Engineer: A helix tyrosine stands out at this site on a DUF2007 domain-containing protein from Flavobacteriales. The binder is an antibody Fv, numbered sequentially along each chain.

Target: MSELVILLQSSYLYEIEIAKSKLASRDIPSYVKNEFVNNVAVFPMSQNYVLVVSENDLEEAKKILEEDDSVDESEML

Starting Fv: VH: QVQLLQSGAELVRPGASVTLSCKASGYTFAKYAIHWVKQTPVRGLDWIGAFLALEDSSASNQKVKGRAILTADKSSSTAYMELRSLTSEDSAVYYCTRNVNIFSLGVWGTGTTVTVSS VL: DVLMTQTPLSLPVSLGGQASISCRSSQSLVQSTLNPPLEWYLQKPGQSPKLLIYKVSNRYSGVPDRFSGSGSGTDFTLKISRVETEDLGVYYCFQGLHPPPTFGGGTKLEIK

The two are predicted to dock like this:
Amino acid sequence: MSELVILLQSSYLYEIEIAKSKLASRDIPSYVKNEFVNNVAVFPMSQNYVLVVSENDLEEAKKILEEDDSVDESEML
Amino acid sequence: QVQLLQSGAELVRPGASVTLSCKASGYTFAKYAIHWVKQTPVRGLDWIGAFLALEDSSASNQKVKGRAILTADKSSSTAYMELRSLTSEDSAVYYCTRNVNIFSLGVWGTGTTVTVSS
Amino acid sequence: DVLMTQTPLSLPVSLGGQASISCRSSQSLVQSTLNPPLEWYLQKPGQSPKLLIYKVSNRYSGVPDRFSGSGSGTDFTLKISRVETEDLGVYYCFQGLHPPPTFGGGTKLEIK
Repeated sequence: MSELVILLQSSYLYEIEIAKSKLASRDIPSYVKNEFVNNVAVFPMSQNYVLVVSENDLEEAKKILEEDDSVDESEML
Repeated sequence: QVQLLQSGAELVRPGASVTLSCKASGYTFAKYAIHWVKQTPVRGLDWIGAFLALEDSSASNQKVKGRAILTADKSSSTAYMELRSLTSEDSAVYYCTRNVNIFSLGVWGTGTTVTVSS
Repeated sequence: DVLMTQTPLSLPVSLGGQASISCRSSQSLVQSTLNPPLEWYLQKPGQSPKLLIYKVSNRYSGVPDRFSGSGSGTDFTLKISRVETEDLGVYYCFQGLHPPPTFGGGTKLEIK
């Protein structure tokens, strides 16, 4: 029973979309919620986008989002 | 090698529009956002907006909303910014830049100088 | 908009010396699950800006370890040890947490 936890909030959908794409390329499922889970640091906007992951994936997902990808990774693997 | 090649200098009249281009190479264009940043000697660096071609998703600074139109052509891997109703306040160097993680702007174009003169 | 205030505006240093640049935000940059997107950029004369430090303290690829970032909340610092001539230029801090993203006004590093 893994719970979904907040990985990222943003007022900008494009940021959430980038994050989701990066996680998907590393086989980590993630889900977009619109203003649904607002129990973390304050985003004052009512149009918050929230990206959630399994709590079991949270630390790995954080690492993936923090990676420097100055080398284009379309050629990975 | 990831590169952003920007169009050449523009000299335009007040009230006109200009379209700046930013041709990307060396990566999967649609998967990354292209941001636009304005630079003047007085104000330094100002974020204008971003466009993500994967989802046709854009965001822009409210200071330029309605005047700055961000688009892209996936088939040519080229991002565009149209600036409308130009004034002398729009004279600046405009950079396109790509994220290297969600927030960080790690790849920069060489800039396009726009001069608005009456 | 979040105001990013840099001090000093101009920073003369000797070659081989140390430089310290302050950046203060008008709003807290706390983020509960990720380090805040507080970054440092260098624009050398005649060049485009370049990313140096992301998420407060992480050096971007190719950035020498004589560059270090630190801070939290509203108060952030970039330190440069053993300053070299290629370090000349204008340093900008940047926040990407609160829309719209904003840059600091810049600190010009000058060699005495």

How do they meet?

Analyst: That tyrosine is Y14, surrounded by heavy A33, H35, A50, L52 and A59. Heavy CDR-H3 reaches the target's E15 and D69, while light CDR-L2 faces its acidic E66 and D68. Every structure and outcome here is a model's prediction, untested by experiment. Each trial is compared with the template, the best design so far.

Engineer: Heavy A50→K/heavy F103→P/light N35→Y: keep or toss?

Analyst: Toss; predicted binding worsens sharply. Heavy A50 normally lies against Y14 and heavy F103 against L8 and E15, while light N35 has no steady partner. The variant cannot be placed reliably. A lysine crowding Y14 or a proline bending CDR-H3 could be responsible.

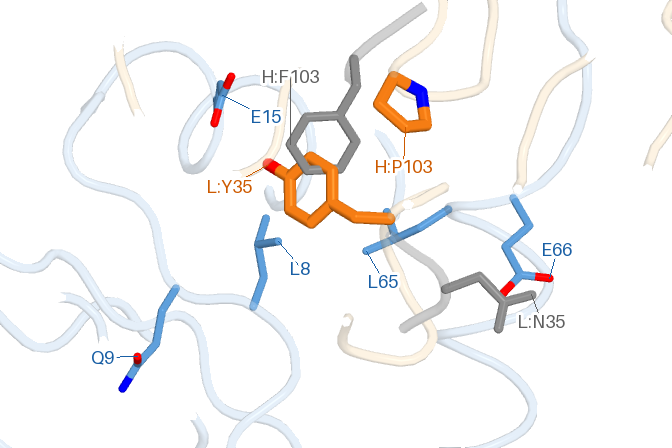
Light N35→Y/heavy F103→P laid onto the earlier pose near L8, E15 and E66, with old side chains gray, new ones orange and target residues blue. Each close-up shows one of several predicted models, with close polar atoms joined by dashes; the text counts only contacts that most of the models share.

Engineer: Is the binder worse than the template after heavy R98→M/light S61→D?

Analyst: Yes, it is predicted to bind worse. Heavy R98 gives up a hydrogen bond to the D69 backbone, and methionine only grazes V71. Light position 61 loses its backbone hydrogen bond to D68. Both mutations make the binder more negative beside an acidic loop, which probably hurts.

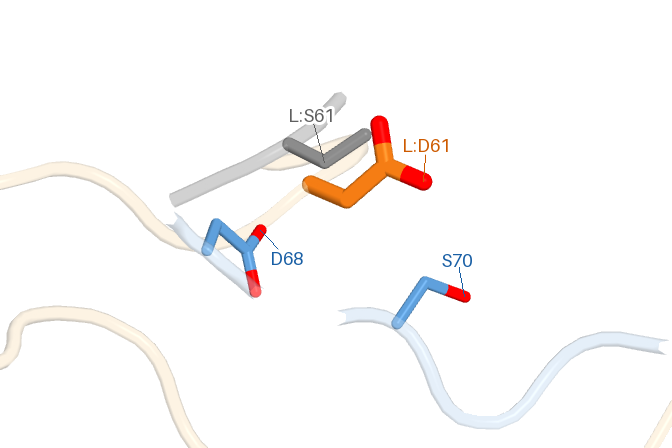
Light S61→D with target D68 and S70.

Engineer: Does heavy S57→Y/light S32→V/light T33→F make it stick better?

Analyst: No, modelled binding gets worse. In the template, heavy S57 hydrogen-bonds to E17 and light T33 to the L7 backbone, while light S32 has no lasting contact. The variant's pose is uncertain, so it is only a guess that aromatic rings are too bulky here.

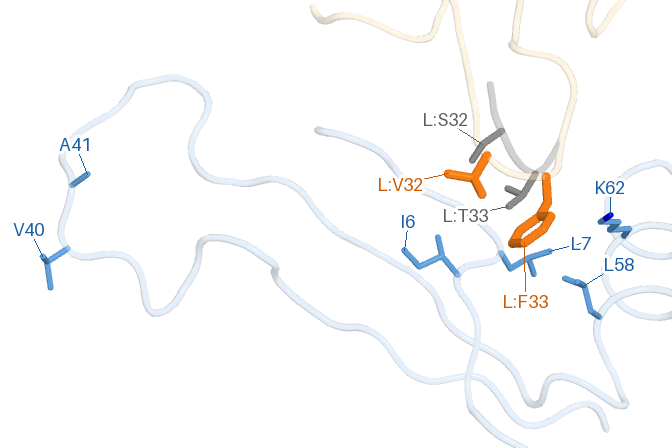
Light S32→V/light T33→F near target I6, L7 and K62.

Engineer: In which direction does heavy N99→Y/light G96→Q push binding?

Analyst: Nowhere; the prediction stays put, as does the template. Heavy position 99 goes from brushing I18 to no stable contact, and light position 96 skims E15 either way. Neither larger side chain finds a real partner.

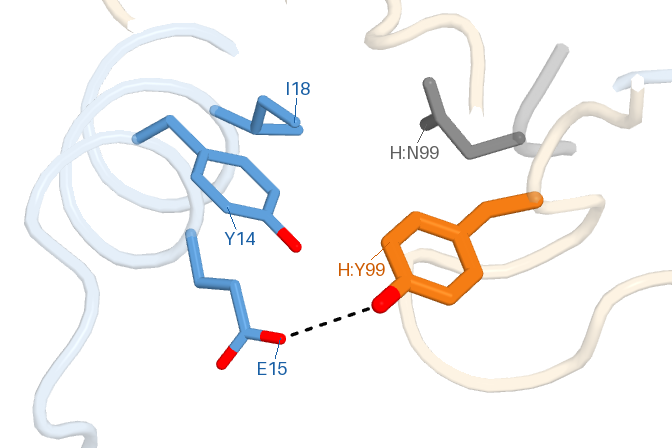
Heavy N99→Y near target Y14, E15 and I18.

Engineer: Would light S32→Q help or hurt?

Analyst: Help, by the prediction, so it enters the template. The CDR-L1 serine has no steady contact, whereas the longer glutamine just reaches Q9 on a target strand. So faint a touch hardly explains the gain.

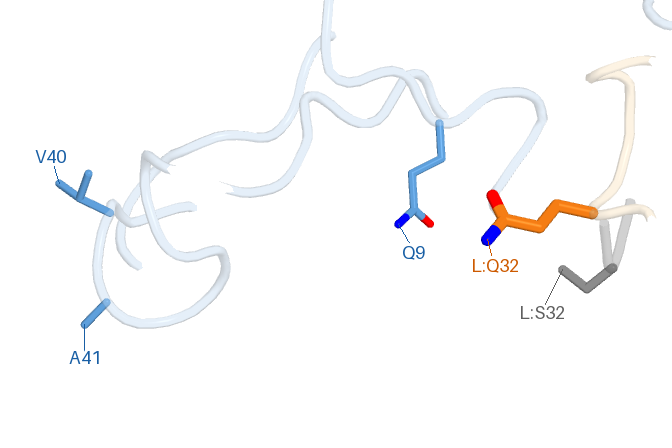
Light S32→Q with target Q9, V40 and A41.

Engineer: Keep or toss heavy S57→T?

Analyst: Either; computed binding is essentially unaffected, and the template keeps serine. Threonine preserves the Y14 contact and E17 hydrogen bond while adding packing against L13 and E17. Its extra methyl apparently fits without adding much.

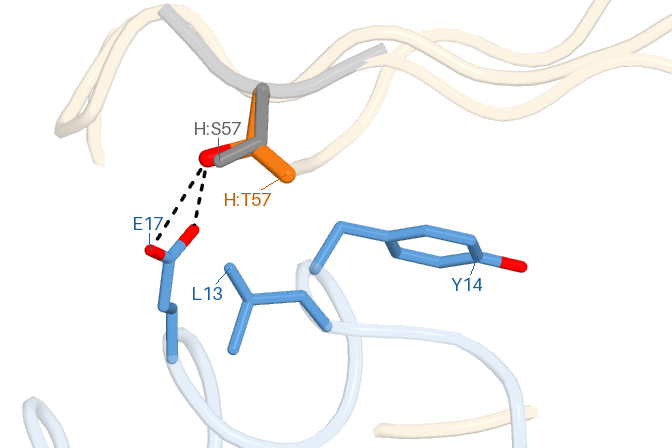
Heavy S57→T with target L13, Y14 and E17.

Engineer: Does heavy L54→R/light K55→R leave a poorer binder?

Analyst: Yes, predicted binding is weaker. Heavy R54 hydrogen-bonds to S21, which leucine only brushes, but light R55 merely rests against E66, where lysine forms a salt bridge. Heavy V100 also loses its backbone bond to D69. Keeping a charge does not guarantee keeping its pairing, though either mutation could be at fault.

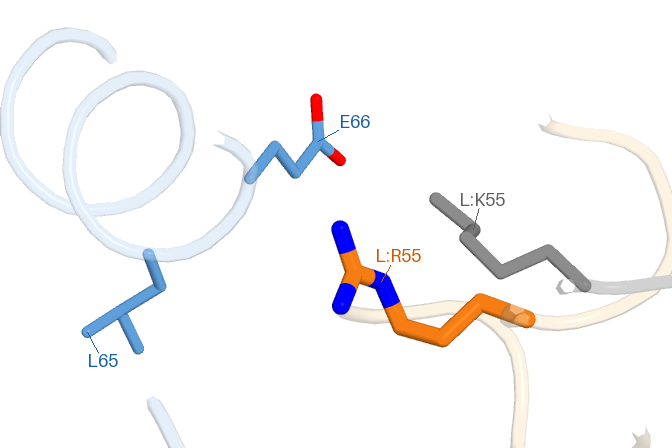
Light K55→R with target L65 and E66.

Engineer: Does heavy A50→F improve the grip?

Analyst: No, it worsens in the model. Phenylalanine still touches Y14, but heavy W47 and A59 lose Y12, and heavy S57 loses its bond to E17. The ring seems to push the helix out of its seat, suggesting that alanine's value lies in leaving room.

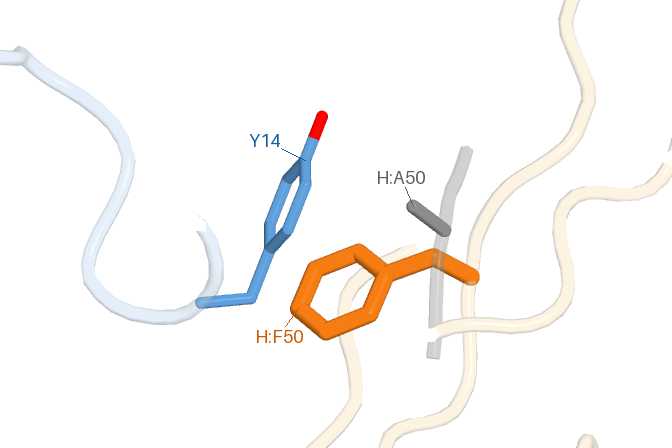
Heavy A50→F with target Y14.

Engineer: Which way does heavy H35→I/heavy R98→S move binding?

Analyst: Downward, as predicted. Isoleucine drops the histidine's packing against Y14, and serine loses the arginine's faint touch on S70 in this template. Heavy I102 and F103 also leave E15. A thinner wall around Y14 and less positive charge are both plausible causes.

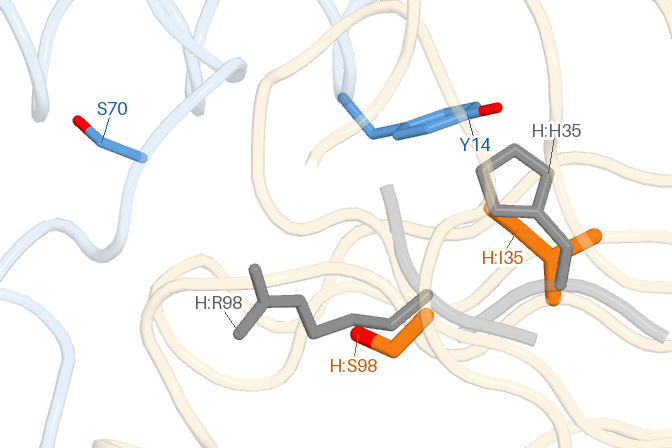
Heavy H35→I/heavy R98→S with target Y14 and S70.

Engineer: Would heavy H35→Y/heavy L52→R/heavy F103→E help or hurt?

Analyst: Hurt, and badly, the prediction says. Heavy H35 and L52 flank Y14, with L52 also covering E17 and I18, while heavy F103 covers L8 and E15. No dependable pose emerges. Crowding Y14 and placing an acid near E15 are likely problems, but cannot be separated.

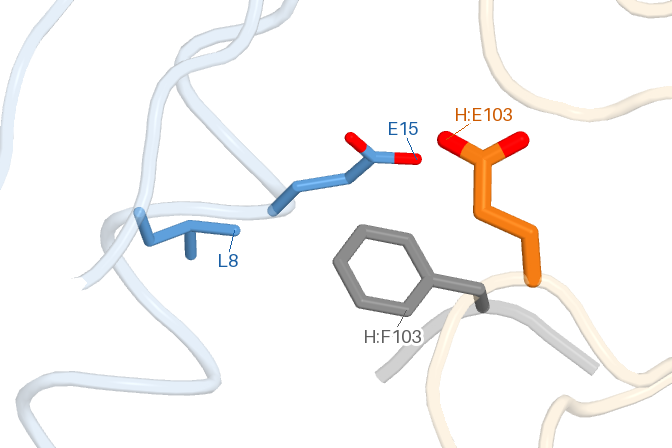
Heavy F103→E laid onto the earlier pose, with target L8 and E15.

Engineer: Heavy S57→D/heavy F103→Y: keep or toss?

Analyst: Either; modelled binding holds level, so the template stands. Aspartate trades the E17 hydrogen bond for a like-charge encounter, while touching L13 and Y14. Tyrosine keeps E15 but loses L8. New light T33 contacts with I6, L7 and K62 may compensate.

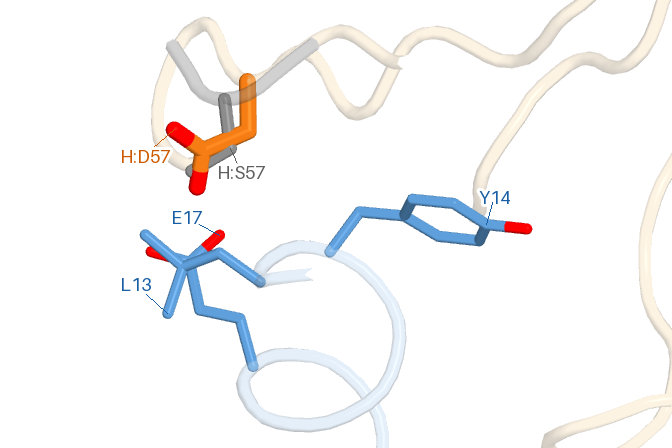
Heavy S57→D with target L13, Y14 and E17.

Engineer: Is the binder worse after light N35→Y/light Y60→R?

Analyst: No, it is predicted to bind better, and both mutations join the template. Light Y35 packs against E66, whereas asparagine only skims L8, Q9 and E15. Light R60 turns simple packing on D68 into a salt bridge, and heavy R98 now pairs with D69. Positive charge plausibly suits this acidic loop, though neither mutation earns the credit alone.

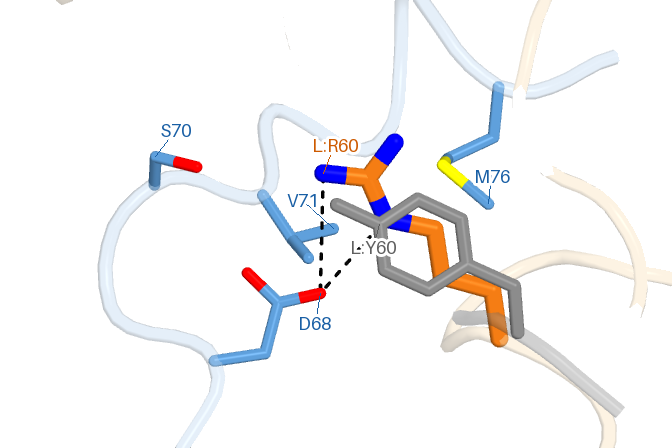
Light Y60→R with target D68, S70 and V71.

Engineer: Does heavy N101→R make it stick better?

Analyst: No, computed binding stays roughly where it is, and the template is unchanged. Asparagine touches E66; arginine stretches along E66, E67 and D68, forming a salt bridge with D68 and bonding to D69 through its backbone. Meanwhile heavy W47 loses Y12, V100 loses D68 and I102 loses I18, which may cancel the benefit.

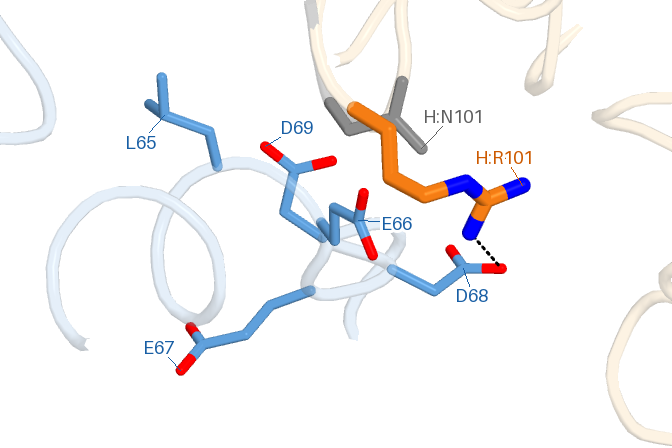
Heavy N101→R with target E66, E67, D68 and D69.

Engineer: Where does heavy R98→Y send binding?

Analyst: Steeply downward in the prediction. The D69 salt bridge disappears, and tyrosine only glances off E73. Further along CDR-H3, heavy I102 leaves K22 and F103 leaves E15. As this is a lone mutation, it suggests the arginine both matches the acidic loop and helps position CDR-H3.

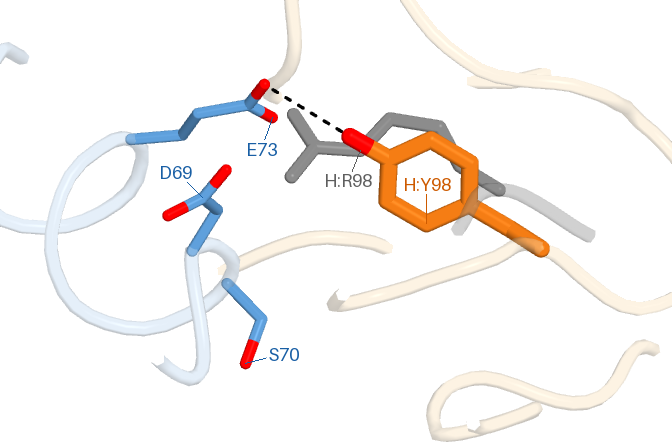
Heavy R98→Y with target D69, S70 and E73.

Engineer: Does heavy L52→I/light T33→L help or hurt?

Analyst: It is expected to hurt. Isoleucine keeps Y14 and I18 but loses E17, and heavy S57's bond to E17 goes too. Light T33 sits against I6, whereas leucine only brushes I6, L7 and L8. Side-chain shape seems to matter more here than hydrophobicity alone.

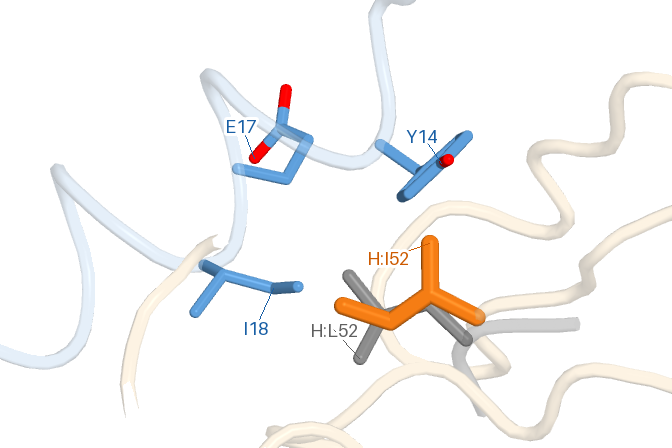
Heavy L52→I with target Y14, E17 and I18.

Engineer: Keep or toss heavy S57→T/heavy N101→R/light P101→K?

Analyst: Keep; predicted binding improves, and all three enter the template. Heavy T57 retains the E17 bond and adds packing on L13, Y14 and E17. Heavy R101 again reaches beyond E66 to D68 and D69. Light K101 keeps proline's packing on Y12, adds a backbone hydrogen bond to it, which proline cannot donate, and forms a salt bridge with E15. Each heavy mutation is neutral alone in earlier trials, which points toward the lysine, but the combination may be what matters.

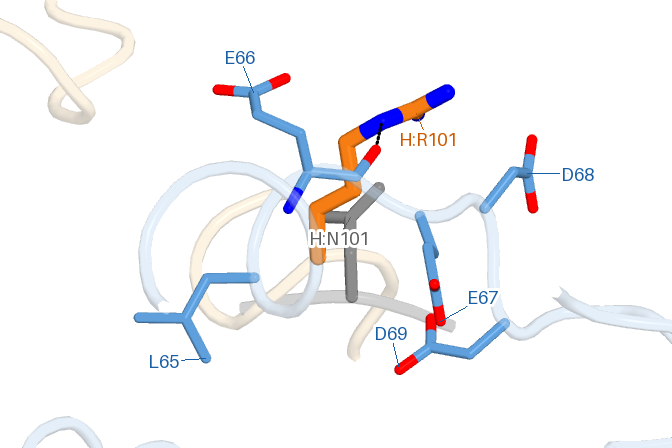
Heavy N101→R with target E66, E67, D68 and D69.

Engineer: Is heavy N99→K a worse binder than the template?

Analyst: Yes, modelled binding falls. Asparagine only grazes I18 and D69, while lysine forms a salt bridge with E15. However, heavy T57 comes off L13 and Y14, and heavy R101 loses its bond to D69. E15 already pairs with light K101 in the template, so another lysine may disturb more than it adds.

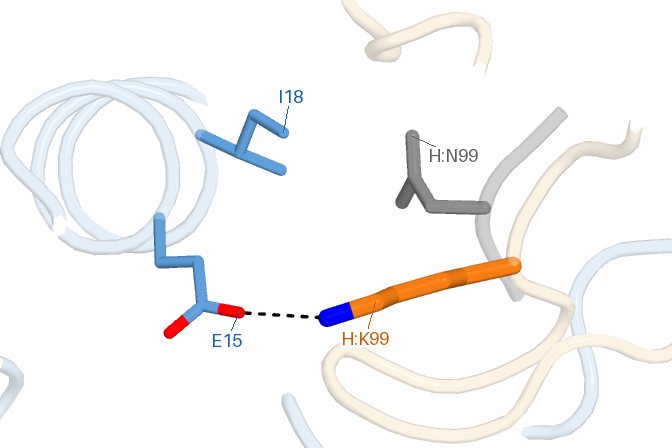
Heavy N99→K with target E15 and I18.

Engineer: Does light K55→D/light G96→Y tighten binding?

Analyst: No, predicted binding is about the same, so the template stays. Aspartate replaces the E66 salt bridge with a like-charge approach, and tyrosine loses glycine's faint contact with Y12. Heavy R101 switches its salt bridge from D68 to E66, perhaps covering the loss.

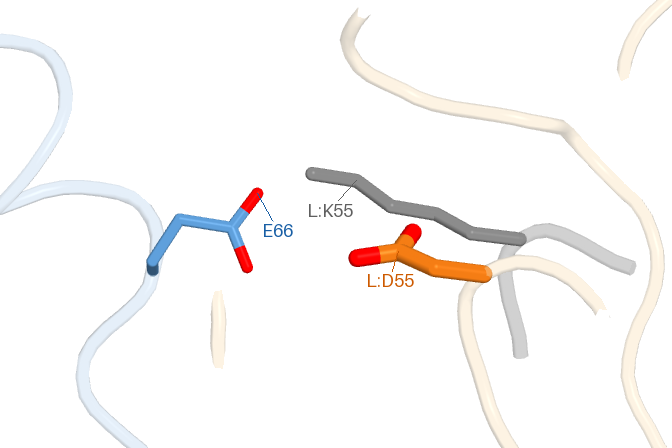
Light K55→D with target E66.

Engineer: Which design comes out best overall?

Analyst: The one carrying heavy S57→T/heavy N101→R/light S32→Q/light N35→Y/light Y60→R/light P101→K. It is predicted to bind far better than the start, with a confidently modelled interface.

Final Fv: VH: QVQLLQSGAELVRPGASVTLSCKASGYTFAKYAIHWVKQTPVRGLDWIGAFLALEDTSASNQKVKGRAILTADKSSSTAYMELRSLTSEDSAVYYCTRNVRIFSLGVWGTGTTVTVSS VL: DVLMTQTPLSLPVSLGGQASISCRSSQSLVQQTLYPPLEWYLQKPGQSPKLLIYKVSNRRSGVPDRFSGSGSGTDFTLKISRVETEDLGVYYCFQGLHPPKTFGGGTKLEIK

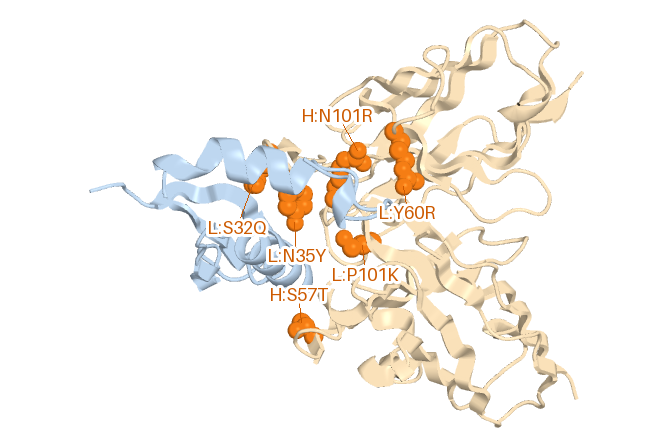
The final complex, with the target pale blue, the binder pale orange and side chains that differ from the start as orange spheres.

Engineer: So what does this target want from a binder?

Analyst: The predictions favor a close-fitting pocket for Y14, with a small alanine at heavy 50, histidine at heavy 35 and leucine at heavy 52. Serine or threonine suits heavy 57 beside E17. Heavy W47, heavy A59 and light P99 cover Y12, while hydrophobic heavy I102 and F103 lie across E15 and reach L65 and L8, respectively.

They also favor well-placed positive charges. Arginine at heavy 98, facing D69, has the clearest support. Arginines at light 60 and heavy 101 meet D68, and light K101 meets E15, though their gains come only in combinations. In CDR-L1, glutamine at light 32 is favored, and tyrosine at light 35 ends up hydrogen-bonding to E15. Light K55 pairs with E66 but appears replaceable with heavy R101 nearby.

They argue against bulk at heavy 50, removing heavy R98 and adding lysine at heavy 99. Variants with large hydrophobic residues at light 33, or proline or glutamate at heavy 103, also fare poorly, though always alongside other mutations. A new salt bridge seems worthwhile only when the surrounding fit survives.